The starting design was an 81-residue minibinder that laid two helices against a surface made largely of loops and strands. Its target was a type I restriction enzyme HsdR N-terminal domain-containing protein from Staphylococcus aureus, or possibly one domain of it.

Target sequence: MSNIKTTLETSVGLEKDNDKLFDYITELEIQNTPENREAKVVIEERLHKEYKYELDQMTPEYGIQKGSVRIGHADVVIFHDSKDKSQENIKIIVECKRKNRRDGIEQLKTYLAGCESAEYGVWFNGEDIVYIKRLKKAPHWKTVFNIPRNGENLGLPEKKFTISGYRIS

Starting binder sequence: HPILDALDAEMATLRELARQQTEINQQHDEEQAELRRQGRAGPEEEQRFKEQNDEDLDIQGAIMPAYMAVKRAKREVLAAL

Here is the predicted structure of the unmutated complex.
């Protein structure tokens, strides 16, 4: 037992561990699916490095509640600040799909409807990205050109902050 | 530092739980894919797959916030040094 395990651990970096995927925000191992590899990890890194949201301000796999009932899990949520990680402090909800999928925007809208504090939604499939914004009259939202960067003045044109990468809709 | 050691131990435990859940998710996906390839995934089986996948997500969704809380606690202890 110990000899076989020791040998495998010594060589693991060359064989079994080559397929492992780690979440960008938590650094925990996650399933290596096309959605996680090509969309979720990608958008998480972009939100941190390009939009300047702090890692401690984001949570992957967040259970969304409506009343006392869980309605699903958002792939990533961004809070207004890192001091309150309750659903009532969510600012942005992110839904990811694998390439060539174009469904899931209605699920994103369902999550936004359950989160009164949320101002934006992001849908990303590794190729295409869609941004939506909550409107004052519930349950309304509209497609917008971008989301704000962390701490950004809302008076700036959202189009100036277009995320690099695929924009094919 | 005994406090840092305790936080590291808890982070290691949660990291191992995440690894184990990832293996479970992969096993469930492969089992579901195999049944579909055999033509043995009718409506009752697809409903069971959905319930299984929802349970897997529930477990993953419990591990990640716990890990982030311990990670934050460690960062706060380090900042106080």

Every structure described here, and every gain, loss or neutral result, was a computational estimate rather than a measurement.

The binder's first helix followed a target loop, with R15 and A18 against target L28, T22 along E29 to Q31, and D29 hydrogen-bonded to Q31. On its second helix, M64, Y67 and M68 surrounded target T26, L57 and D58 met target H73, and D58 and R75 formed salt bridges with target R70 and D56, respectively. Each mutant was made from the best design so far, called the template, and compared with it.

The first mutant carried Y67→H, replacing a second-helix tyrosine that rested on target T26 and L28. Predicted binding was greatly reduced, and the binder could not be placed reliably on the target. The smaller, more polar ring may have covered these residues less well, at least in this sequence.

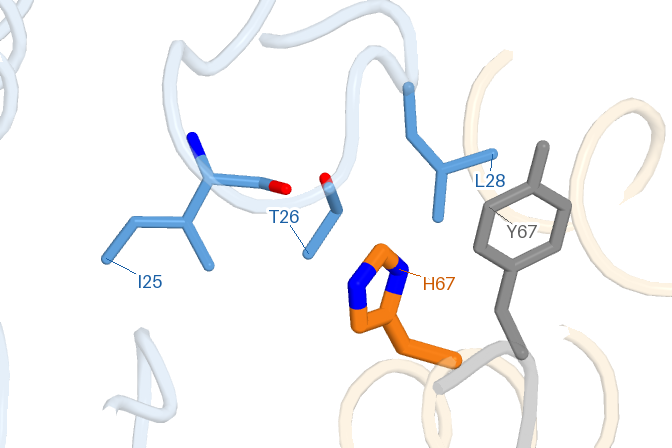
Y67→H overlaid on the template's pose near target I25, T26 and L28, with the old side chain gray, the new one orange and target residues blue. In every panel, a dashed line is a polar contact in that particular model; the discussion ignores those that don't recur across predictions.

R15→E and M68→L together changed a first-helix arginine lying against target L28 and a second-helix methionine lying against target I25 and T26. The result was a large predicted loss, with no dependable pose. Glutamate reverses the charge and leucine trades a flexible chain for a branched one, so either could have disturbed the fit.

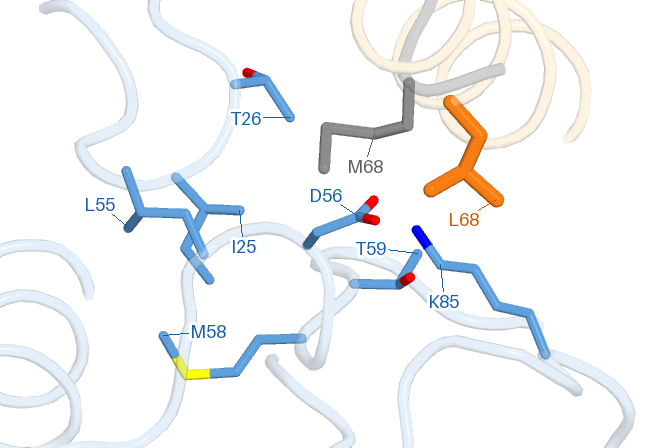
M68→L overlaid on the template's pose, with target I25, T26, L55 and M58 among the residues shown.

Next, M64→H replaced a methionine that spanned target T26, P60 and E61, while R72→T, also on the second helix, removed an arginine that only brushed target D56, S82 and K83. This mutant was far inferior by the score, and its placement was uncertain. Losing the broad packing of M64 seemed the likelier cause, although neither mutation was tested alone.

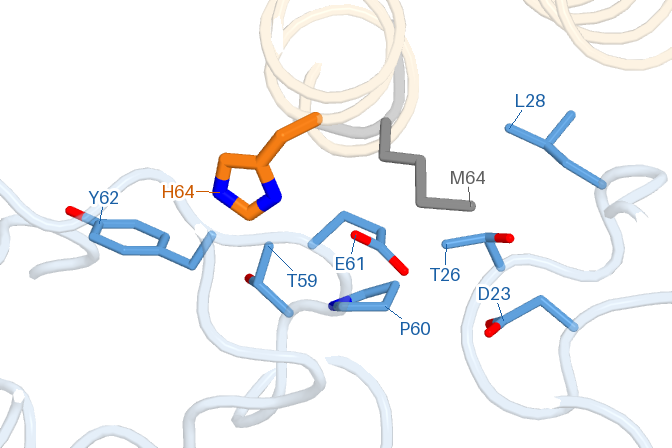
M64→H overlaid on the template's pose near target D23, T26, P60 and E61.

Y67→H, at the contact with target T26 and L28, was then combined with L35→A on the first helix and V70→T on the second, neither at a position in steady contact. Predicted binding was improved, and all three mutations entered the template. H67 packed against target L28, while A35 and T70 still made no lasting contact. The contacts did not explain the contrast with Y67→H alone, but the effect of a mutation evidently depended on the sequence around it.

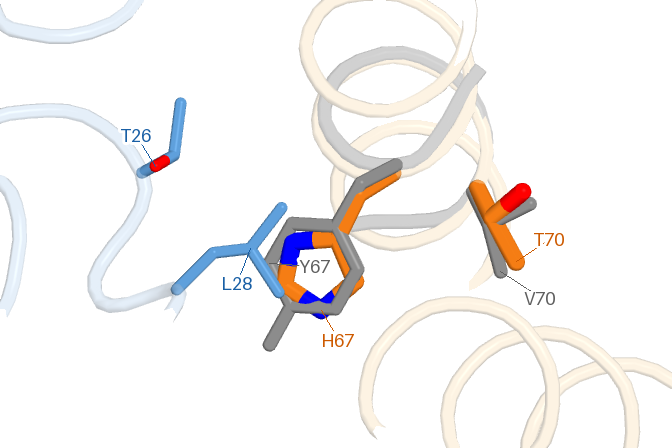
Y67→H and V70→T beside target T26 and L28.

On the second helix, M68→R replaced the methionine on target I25 and T26, and K71→L replaced a lysine that formed a salt bridge with target E27. The pair was expected to hurt badly, and no trustworthy pose emerged. Putting a charge against a largely nonpolar patch and removing a complementary charge nearby could each have contributed.

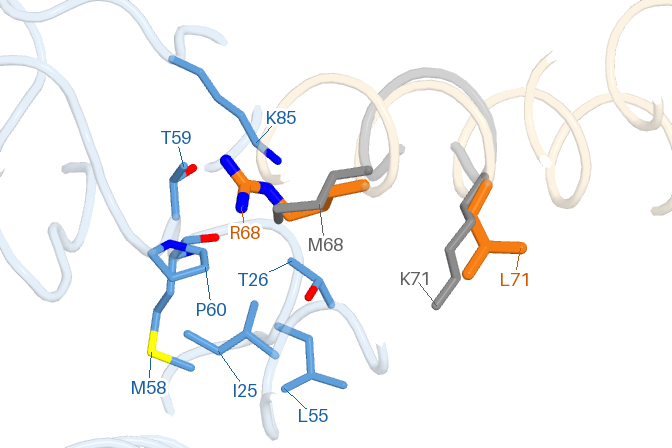
M68→R and K71→L overlaid on the template's pose near target I25, T26, L55 and M58.

D29→S altered the first-helix aspartate that hydrogen-bonded to target Q31. It brought a predicted gain and was carried forward. Serine kept the bond to Q31, so the benefit may have come from making it with a small, neutral group, since a charged carboxylate generally costs more to draw out of water.

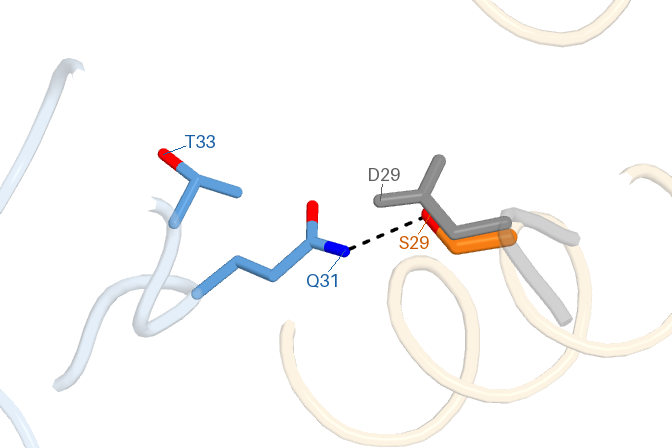
D29→S beside target Q31 and T33.

Q60→M changed a second-helix glutamine that grazed target I30. The mutant was superior by the score and became the template. M60 made only a glancing contact of its own, with target E29, which offered little explanation. Methionine's greater hydrophobicity or its liking for helices might have played a part.

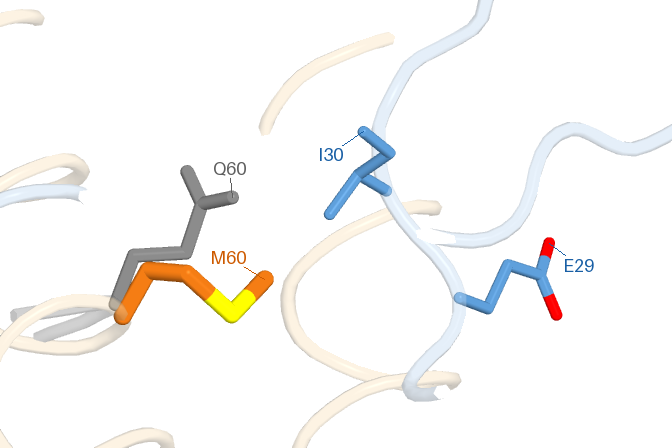
Q60→M beside target E29 and I30.

L57→F and M68→F put aromatic rings at two second-helix sites, where leucine had met target H73 and methionine had met target I25 and T26. Predicted binding was sharply reduced, leaving no reliable arrangement to inspect. A rigid, bulky ring may have been hard to accommodate at either site.

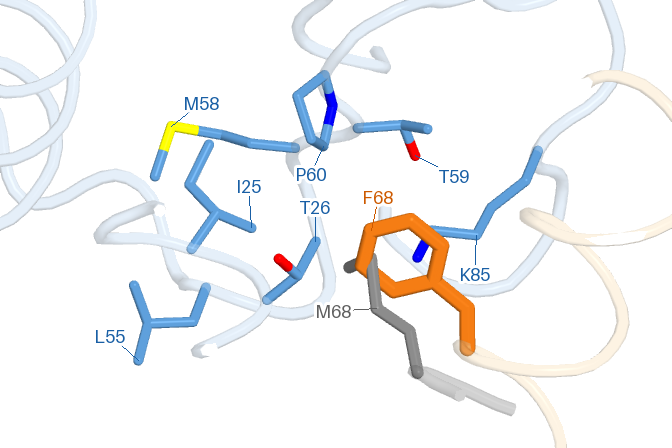
M68→F among target residues including I25, T26, M58 and P60.

R15→V shortened the side chain lying on target L28, while D58→E lengthened the second-helix aspartate that paired with target R70 and hydrogen-bonded to H73. A large predicted loss followed, and the binding arrangement was unresolved. Valine has less reach than arginine and suits helices less well, and glutamate moves the charge outward, but their effects could not be separated.

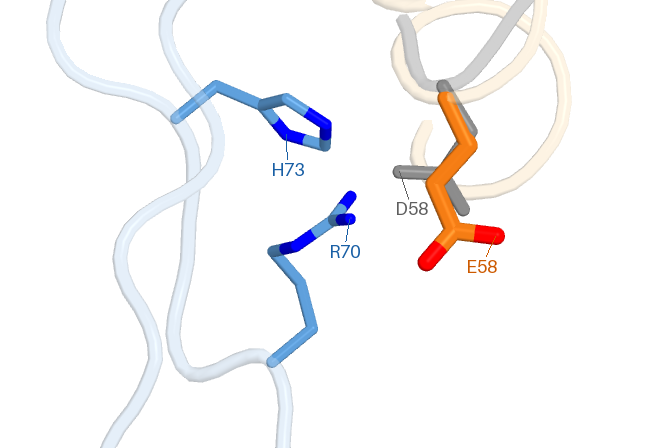
D58→E overlaid on the template's pose beside target R70 and H73.

M68→S changed only the methionine resting on target I25 and T26. By itself, it was expected to hurt greatly. Serine merely skimmed target T26 and K85, and binder H67 lost a hydrogen bond that it had made to the T26 backbone in the template. This suggested that the long, nonpolar methionine both filled its own site and kept its neighbour seated on the loop.

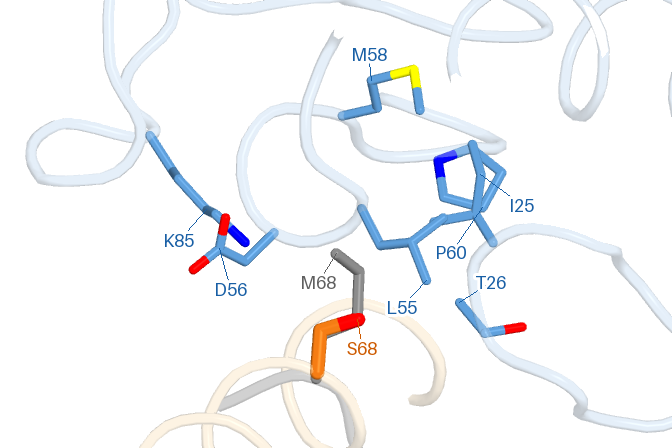
M68→S with target I25, T26, K85 and nearby residues.

L57→Q and D58→P changed adjacent residues that both contacted target H73, the aspartate also pairing with target R70. The mutant was inferior by the score. Both new residues lay against H73, but the salt bridge and hydrogen bond from position 58 were gone, as was the bond from binder H67 to the target T26 backbone. Proline may also have distorted the helix, and relieving a close approach of like charges, binder R72 and target K85, apparently did not compensate.

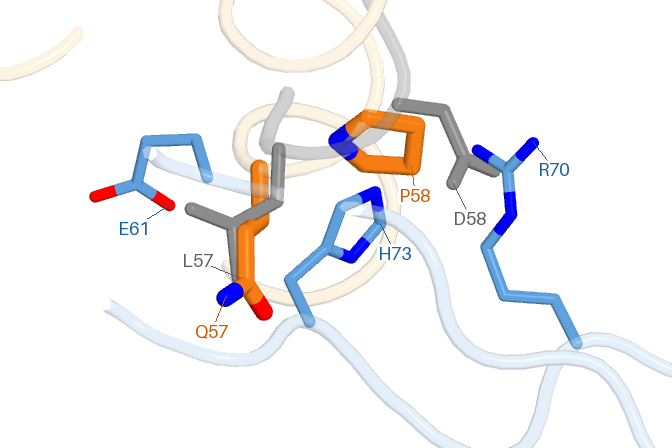
L57→Q and D58→P beside target E61, R70 and H73.

Another mutant combined R19→Y, at a first-helix position in faint contact with target E29, with L57→V and M68→T, at the contacts with target H73 and with I25 and T26. Predicted binding was much reduced, and no pose could be trusted. Shortening M68 was a plausible cause given the serine result, though the other mutations could have shared the blame.

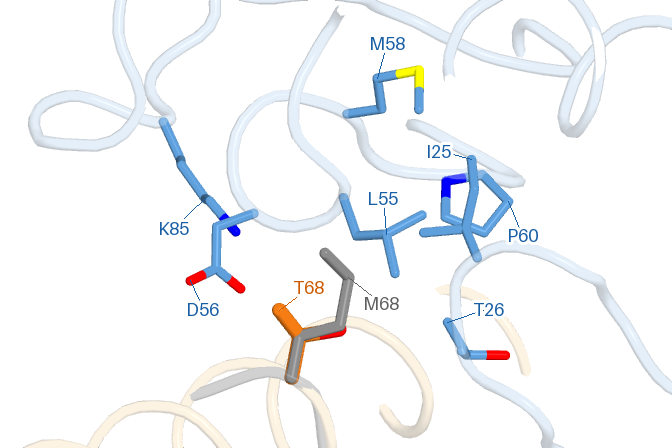
M68→T overlaid on the template's pose near target I25, T26, L55 and M58.

A18→M enlarged a first-helix alanine that sat against target L28. This single mutation produced a large predicted loss, and the binder no longer had a well-defined position. The helix probably passed so close to L28 that there was room for a methyl group but not for methionine.

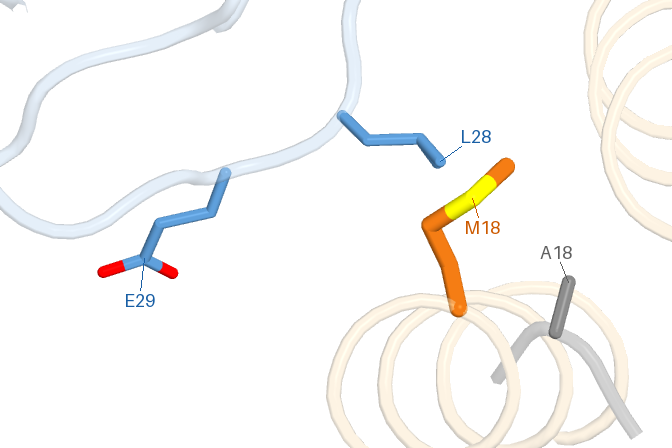
A18→M beside target L28 and E29.

S29→D restored the original aspartate at the hydrogen bond to target Q31, and R75→H replaced the second-helix arginine paired with target D56. By the score, the mutant was far inferior. The binder shifted, neither new residue held a steady contact, and binder T22 and Q26 lost their contacts with target I30 and Q31, respectively. The result fitted the earlier preference for serine, and the shorter, mostly neutral histidine was probably a poor partner for D56.

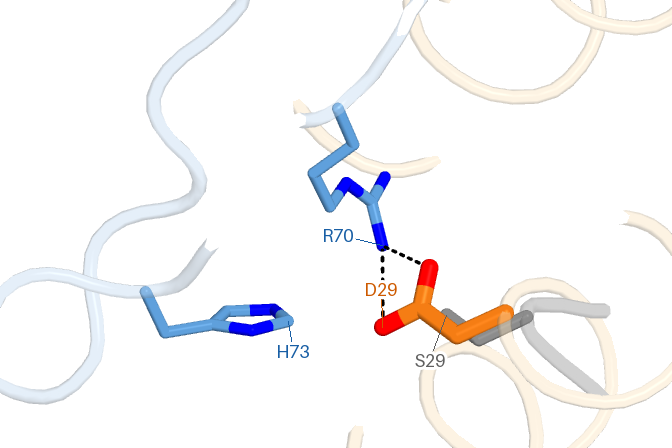
S29→D, with the template overlaid on the mutant's pose, near target R70 and H73.

L78→E placed a charge near the end of the second helix, where leucine had no persistent contact with the target. Predicted binding was essentially unchanged, and the template kept its leucine. Glutamate did not engage the target either, which probably explained why so different a side chain was tolerated.

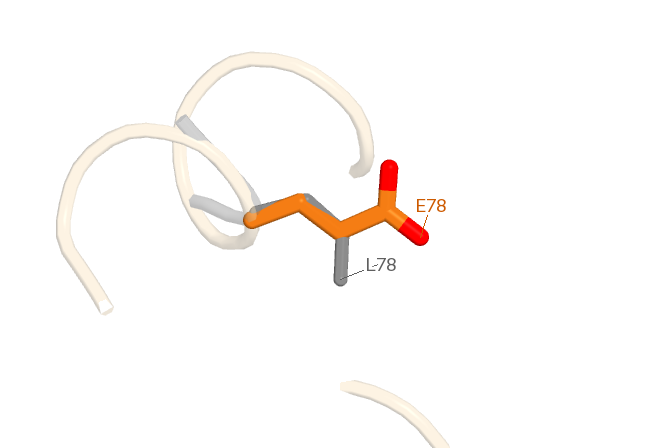
L78→E, with no target residue close enough to be shown.

L14→G removed a first-helix side chain that lightly touched target L28, and P65→F replaced a second-helix proline with no regular target contact. The pair was expected to help, and both joined the template. G14 remained marginal, whereas F65 packed against target Y62 and K85. Binder D58 gained packing against target H73, and binder K71 took over from H67 in hydrogen-bonding to the target T26 backbone. New aromatic packing and the removal of a proline from a helix were plausible reasons, although P65→F was not tested alone.

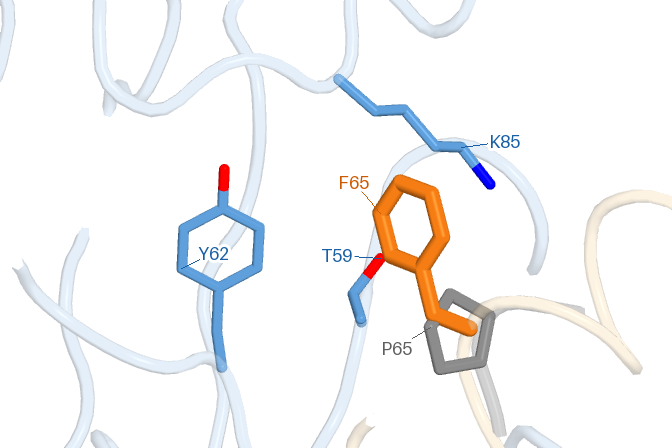
P65→F beside target T59, Y62 and K85.

R15→W and Q26→D changed first-helix residues that lay on target L28 and hydrogen-bonded to target Q31, respectively. Alongside them, R72→K replaced an arginine that now packed against target S82 and bonded to its backbone and side chain. The predicted loss was large. W15 reached target F22 as well as L28, and D26 kept the bond to Q31, but the binder moved, K72 only grazed target D56 and S82, and binder K71 lost its links to target T26 and E27. The added local packing seemed unable to offset the polar contacts lost elsewhere.

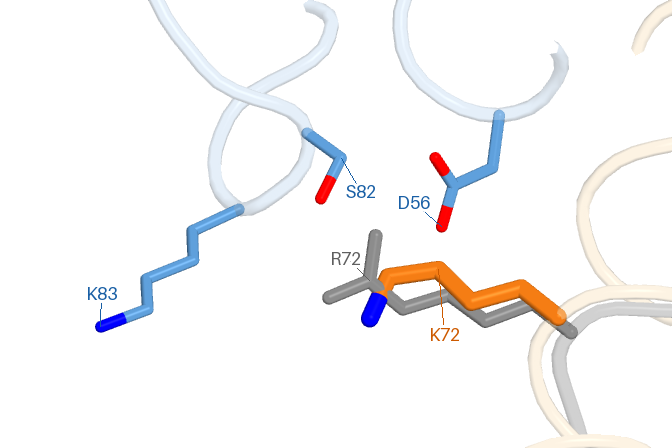
R72→K beside target D56, S82 and K83.

D58→Y replaced the aspartate that held target R70 by a salt bridge and H73 by hydrogen bonds and packing, while I63→V trimmed a second-helix residue at the fringe of target L28. Predicted binding was about the same, and neither mutation was kept. Y58 lay against both R70 and H73, and V63 remained peripheral. Aromatic packing may have made up for the lost polar interactions.

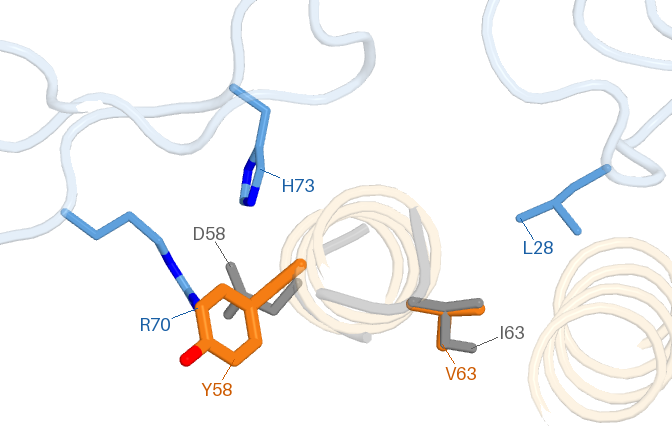
D58→Y and I63→V with target L28, R70 and H73.

The best design overall was therefore the template carrying L14→G, D29→S, L35→A, Q60→M, P65→F, Y67→H and V70→T. It was far superior to the starting design by the score, and its interface was modelled with confidence.

Final binder sequence: HPILDALDAEMATGRELARQQTEINQQHSEEQAEARRQGRAGPEEEQRFKEQNDEDLDIMGAIMFAHMATKRAKREVLAAL

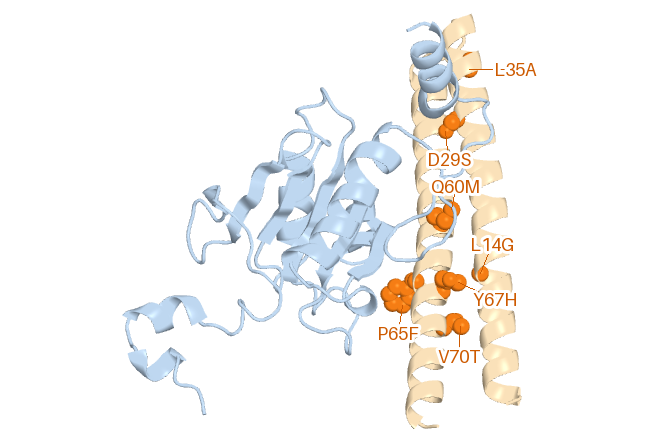
The whole final complex, with the target pale blue, the binder pale orange and side chains that differ from the start as orange spheres.

Taken together, the predictions favored a binder that fitted closely around the target loop from I25 to Q31. The clearest preferences, each isolated by a single mutation, were a long, flexible methionine at binder position 68 against target I25 and T26, a small alanine at 18 against L28, and a neutral serine at 29 bonding to Q31. Methionine was also preferred to glutamine at 60, for less obvious reasons. Binder R15, T22, Q26, M64 and H67 completed the contacts with the loop, and an aromatic F65 extended the interface to target Y62 and K85.

Around this core, the favored designs kept complementary polar groups, with binder K71 facing target E27, R75 facing D56, and R72 facing S82, although these were only changed in combinations. Beside L57, binder position 58 accepted either aspartate or tyrosine against target R70 and H73. The predictions argued against bulk at 18 and against replacing M68, and less directly against proline at 58 or replacing R15, L57, M64 or those basic partners. Histidine at 67 was favored only when it arrived with A35 and T70, so it offered no support for making that mutation alone.